# Side-chain replacements in a minibinder against a cupin domain

The target is a cupin type-1 domain-containing protein from an Acidobacteriota bacterium.

Target sequence: MHISVSHVSGILTLLTVGVMAFAQGTNSEKAGATVQTSGSGGVKYYSKDDLAASFAKGGTLVTETNYKVMTAHRTESGNVEVHRSYTDVFYIVQGSTNIVTGGKVIGEKATNPDEPRGDSIEGGETRKLSAGDAIVISAGVPHWMKDVEGTLLYFVVKVKNP

Starting binder: SESRLDREIRALIEQVSDILYPLYHSDPSPEMKVLIKELESIHKNLNAVLASTASEAERRAAFEEYARQLIATAAKVEALQ

In silico complex, binder last:
């Protein structure tokens, strides 16, 4: 409960309050207090019902300075992604996909220089990921989920490199 | 050293990224794809303001304009979810 509501509405609420405070320079009201314990003795627990609710649309479970935990929900292939500052950990909960890693990114877009995106990968290594599989993709390594089968549900942990 | 405005710009850039990351792991509708491009443009423009040698007044005006754009775009993203 505290996670699902917080990451969707809470992010927009914090954004709105934060931006209004910057723009006006006087009023600051934060979104309602969360019960989450973060960094200080902190355990964040998510029941399987909490996770099922989060996986229904995908979203963010945890946002910290040096790591982020998300739920992903897709039925179509993604774009090529490169994360220059983050290692990605994927754990497949449901469905399957081919994943292409490494190789040469085709159609690279530099809109976000720390997060290049692309249309396809030439070369590289292709693996099939199914429920129960995990993959760790180091910072700077391109990856591309293609040929998604069924509803693909997976955890994403992003860990910021030092 | 880093100015107060620089810290504000960096904080806003982080907020844009926090909105984008889960969208990159979803199936975006055509409407959502447009909003993702808007968010990416805002991210790029804020980084340009951070790197700019323009006056503080000019940089603050640009920051405030992009903040307004982000509020509008983020509201549309929430409405589609």

All structures and binding effects described here were computed, and none should be taken as an experimental result.

## Helix 2 and the target's 111–113 loop

The first variant, H43M, was strongly favored by the calculation and became the template. Methionine lay against target N112, just as histidine had, but the binder settled differently. Binder E14 gained a salt bridge to target K68 and a hydrogen bond to target Y86, while binder N47 met target P113. The benefit may have come largely from this repositioning.

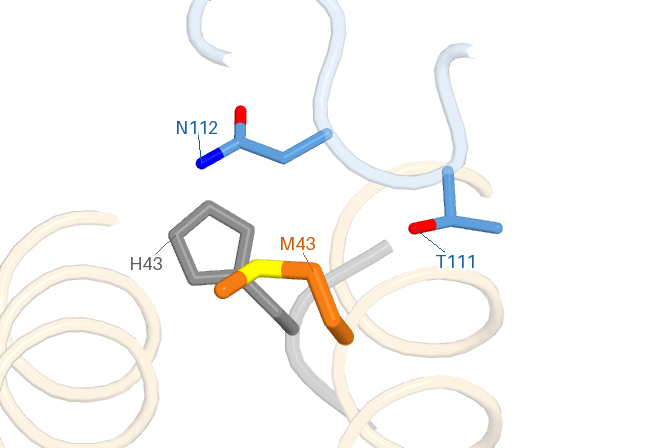
H43M beside target T111 and N112, with the old side chain in gray, the new one in orange and target residues in blue. Throughout, dashed lines are the polar contacts of just the one model drawn; the description keeps to bonds found in a majority of the models.

## Along helix 1

I13L/I19V was a poorer predicted binder than the template. Binder I13 had only grazed target N112, and neither new side chain held a target contact. The binder moved, however, and its E14 lost the links to target K68 and Y86. That loss is a plausible cause, though it cannot be assigned to either replacement.

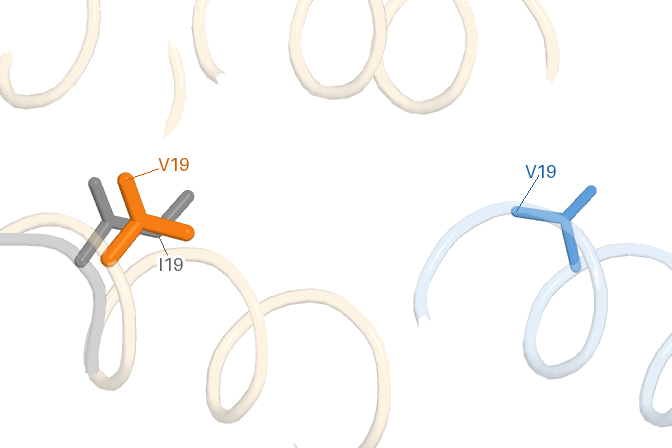
The binder's I19V replacement, shown with target V19.

Y24R was predicted to be damaging. The backbone hydrogen bond to target R74 survived, but where tyrosine had rested against target R117, there was now another positive charge. Repulsion between the arginines probably made this a worse pairing.

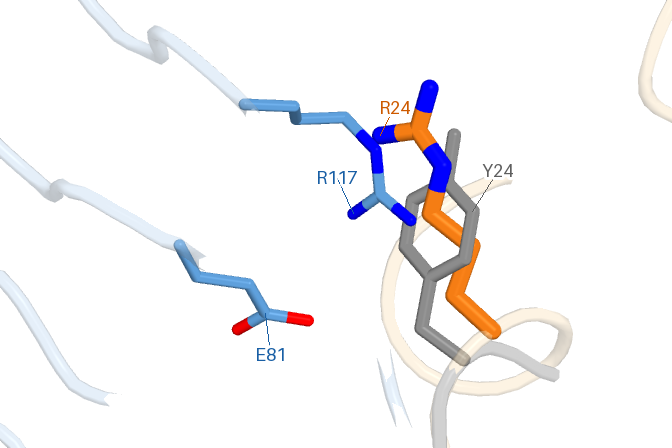
Y24R with target E81 and R117.

## The C-terminal end and helix 2

Q81L was predicted to be tolerated, with no gain, so the template stayed. The terminal glutamine had made a backbone hydrogen bond to target K57, whereas leucine only brushed target I11 and K57. That bond apparently contributed little.

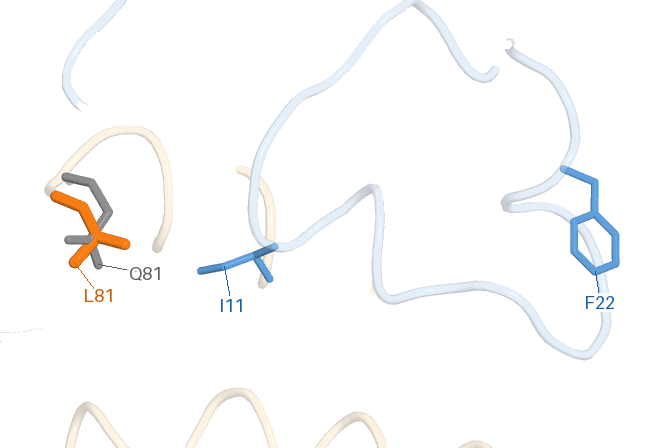
Q81L with target I11 and F22.

The calculation was indifferent to K44S, which was not kept. Serine sat against target T111 as lysine had, suggesting that this contact needed neither length nor positive charge.

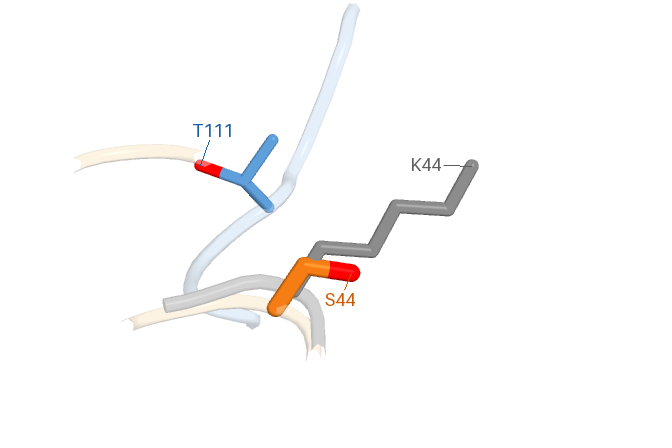
K44S beside target T111.

R4V/Q81F was disfavored by the calculation. Binder position 4 had no lasting target contact in either form, and phenylalanine traded the backbone bond to target K57 for contact with target V5. Since Q81L had shed that bond harmlessly, the contacts do not readily explain the decline.

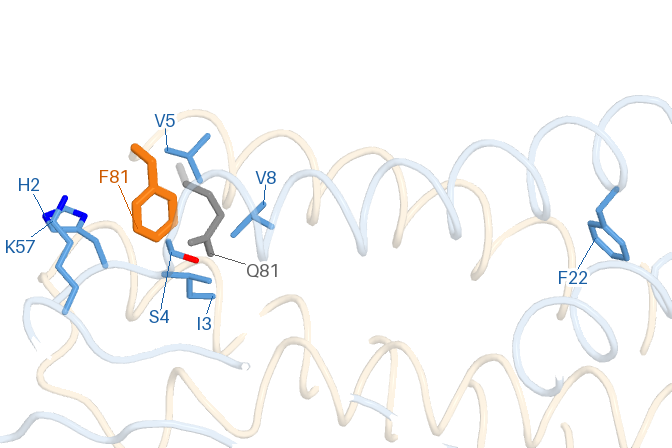
Q81F with target residues including V5, F22 and K57.

E78D left predicted binding about the same and was not adopted. Glutamate had leaned on target F22, while the shorter aspartate made only glancing contact with target K30. The F22 contact therefore looked dispensable.

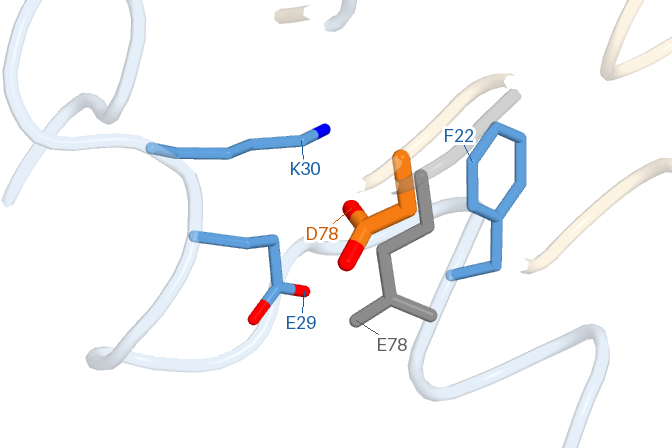
E78D with target F22, E29 and K30.

## The end of helix 1 and the following loop

P22A came out as neutral in the calculation, leaving the template unchanged. Proline had fitted against target G59 and M70, whereas alanine scarcely reached target T60 and M70. Binder Y21 also left target K68 and E115 for target H83, so this patch seemed able to accommodate more than one arrangement.

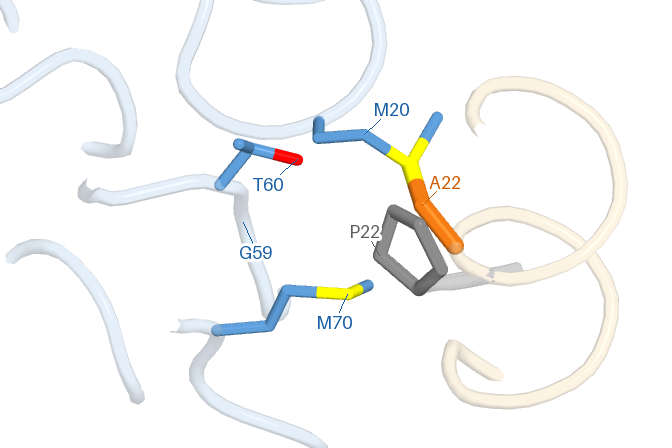
P22A with target M20, G59, T60 and M70.

D27S gave a poorer predicted binder. Aspartate had hydrogen-bonded to target T75, nestled against target R74 and T75, and paired its backbone with that of target H73. Serine still bonded to T75 and reached the backbone of target E76, but lost the packing and the H73 bond. Hydrogen bonding from a smaller side chain was apparently not enough.

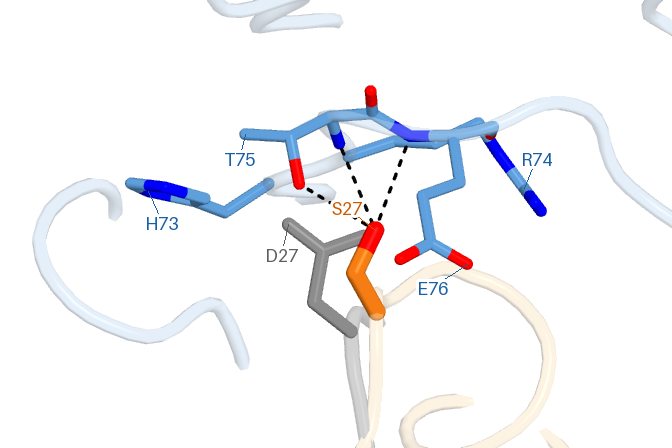
D27S alongside target H73, R74, T75 and E76.

Q15W/D27Y was predicted to be severely damaging. Tryptophan added hydrophobic contact with target L15 and V19, where glutamine had made little. Tyrosine kept only the backbone bond to target H73, and binder E14 lost its salt bridge to target K68. A bulky ring may fit poorly where aspartate bonded to target T75, although neither replacement was tested alone.

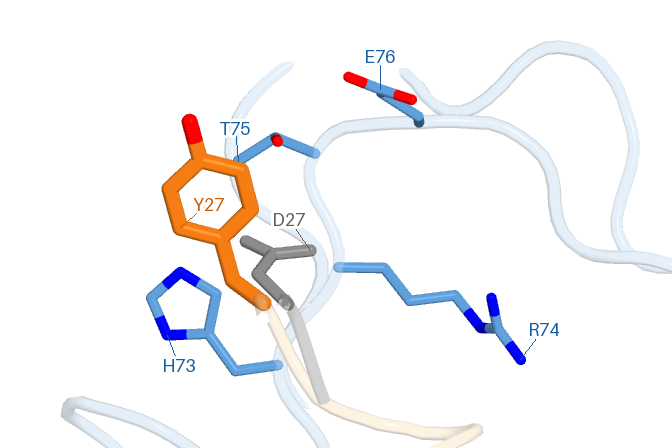
D27Y alongside target H73, R74, T75 and E76.

## Position 43 and helix 3

M43Q/A67E was a better predicted binder and became the new template. Glutamine maintained the contact with target N112 as the binder repositioned. Binder A67 had skimmed target L15, and the glutamate had no persistent partner. An amide could suit the polar asparagine, and an exposed glutamate could suit the helix, but the contacts do not show which mattered.

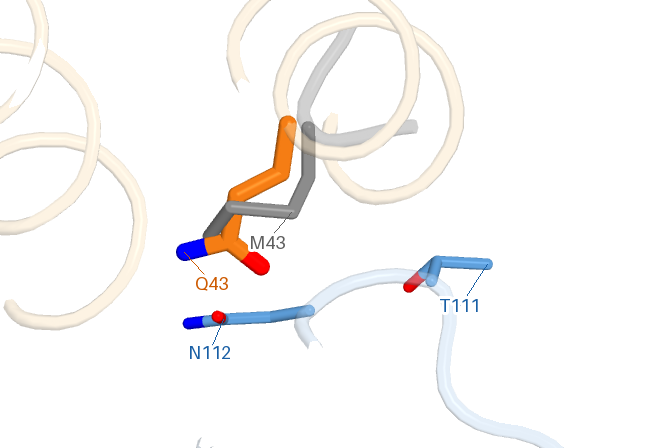
M43Q beside target T111 and N112.

Q43M/L70I was disfavored by the calculation relative to this new template. Methionine again met target N112, and binder position 70 engaged the target neither before nor after. Binder Y21 moved from target K68 and E115 toward target H83, D88 and V156. The result fits a preference for glutamine at position 43, but the β-branched isoleucine could also have disturbed helix 3.

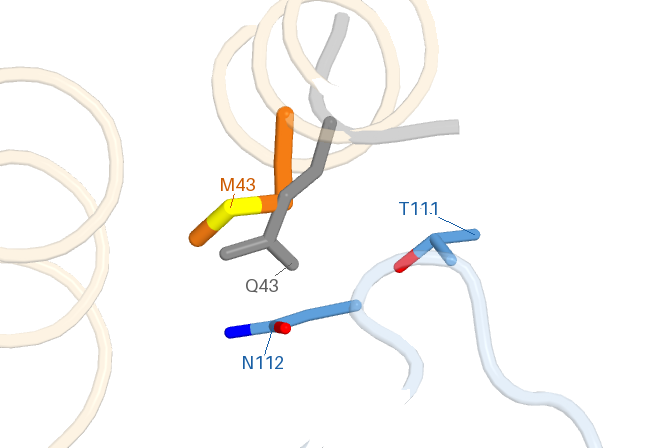
Q43M beside target T111 and N112.

## Helix 1, its loop and the target's strands

I19L/D27E was predicted to be damaging. Binder position 19 still had no stable target contact. Glutamate at 27 kept a hydrogen bond to target T75 and made a backbone bond to target H73, but lost aspartate's bond to the T75 backbone. Both acids lay near the like-charged target E76, so extra length is a likelier culprit than charge, with I19L possibly contributing.

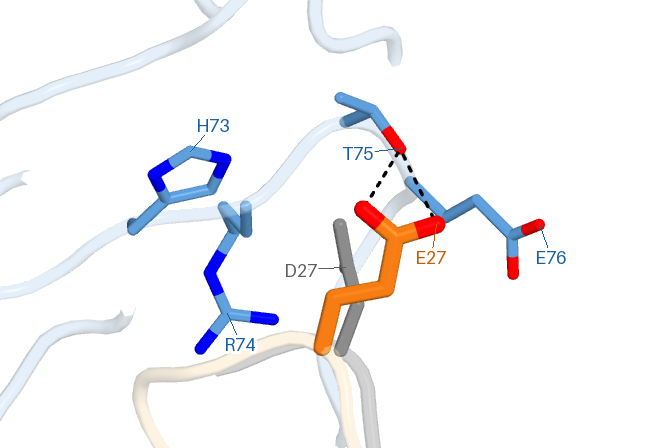
D27E alongside target H73, R74, T75 and E76.

The calculation disfavored H25Q. Histidine had tucked against target A72, F90, Y154 and V156, with a hydrogen bond to Y154 and a backbone bond to target H73. Glutamine hydrogen-bonded to target E81 and Y154, but retained packing only with A72. A flexible amide probably could not fill this largely hydrophobic site as the flat ring had.

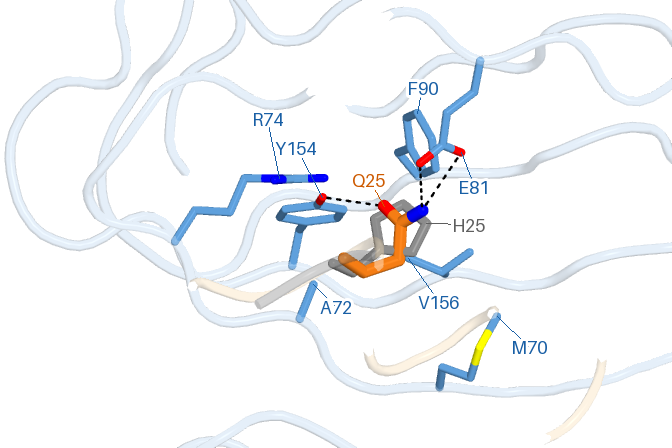
H25Q among target residues including A72, E81, F90, Y154 and V156.

I19R/E40I was a much poorer predicted binder. Arginine gained only fleeting contact with target E29, K30 and A31, while isoleucine lost glutamate's marginal contact with target R117. Larger changes occurred elsewhere: binder E14 lost its salt bridge to target K68, and binder P22 and H25 lost packing with target G59 and Y154, respectively. One or both replacements seem to have acted indirectly, by changing how helix 1 sat.

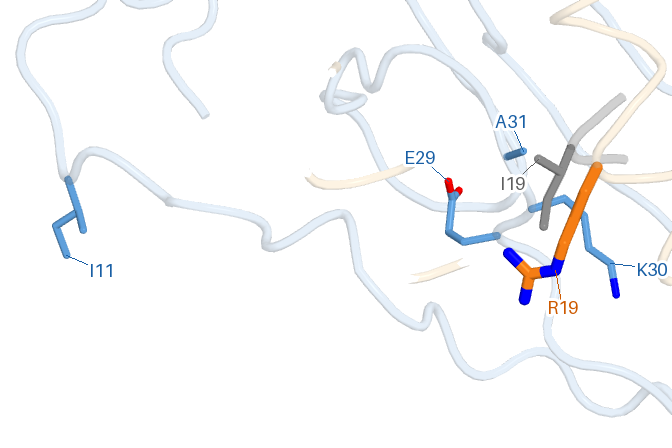
I19R with target I11, E29, K30 and A31.

E14M was predicted to be damaging. Glutamate had formed a salt bridge with target K68 and a hydrogen bond with target Y86, whereas uncharged methionine merely grazed target N112. Binder H25 also slipped away from target A72 and V156. This supports the inference that the carboxylate helped hold helix 1 in place.

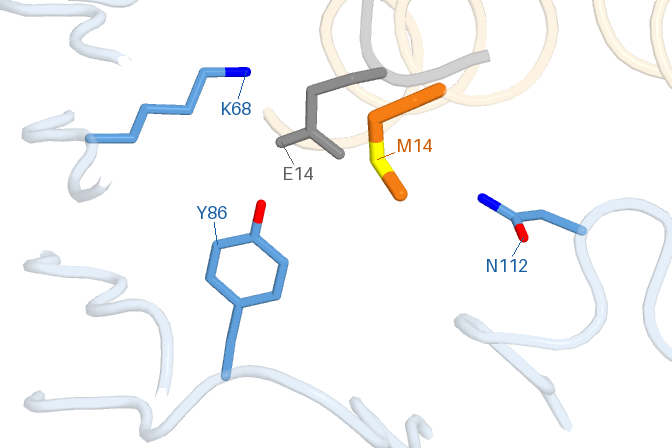
E14M with target K68, Y86 and N112.

## The interface as a whole

The best design was the template produced by M43Q/A67E, which differed from the start by H43Q/A67E. It was a far better predicted binder than the starting design, and its interface was modelled with confidence.

Final binder: SESRLDREIRALIEQVSDILYPLYHSDPSPEMKVLIKELESIQKNLNAVLASTASEAERRAAFEEYERQLIATAAKVEALQ

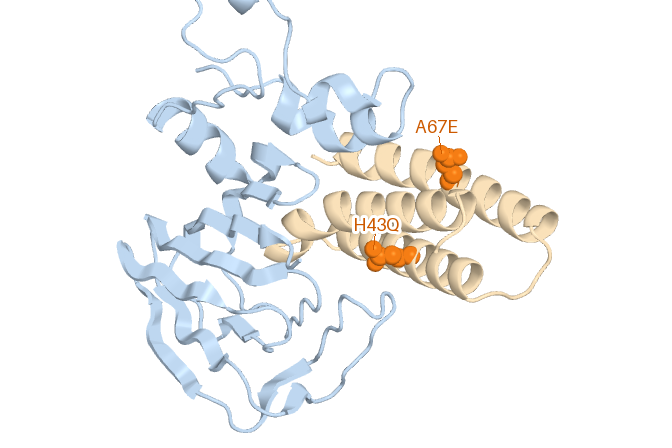
The final complex, with the target in pale blue, the binder in pale orange and side chains that differ from the start as orange spheres.

The predictions favor an interface carried by binder helix 1 and the loop after it. They call for a carboxylate at binder position 14 facing target K68 and Y86, and a histidine at 25 that can both pack and hydrogen-bond near target F90 and Y154. They also prefer tyrosine to arginine at binder position 24, against target R117, and aspartate at 27, against target T75. Binder D18 and Y21 add a salt bridge and aromatic packing around target K68, though neither was replaced.

On helix 2, methionine is favored over histidine at position 43, facing target N112, and glutamine did best when accompanied by A67E. Binder positions 22, 44 and 78 each accept a smaller side chain, and 81 accepts leucine.

The predictions argue against placing a positive charge beside target R117, removing the binder's acid at 14 or ring at 25, or resizing its residue 27. Binder I19 also deserves caution despite lying outside the contact surface: every variant that altered it was disfavored, although each carried a second replacement.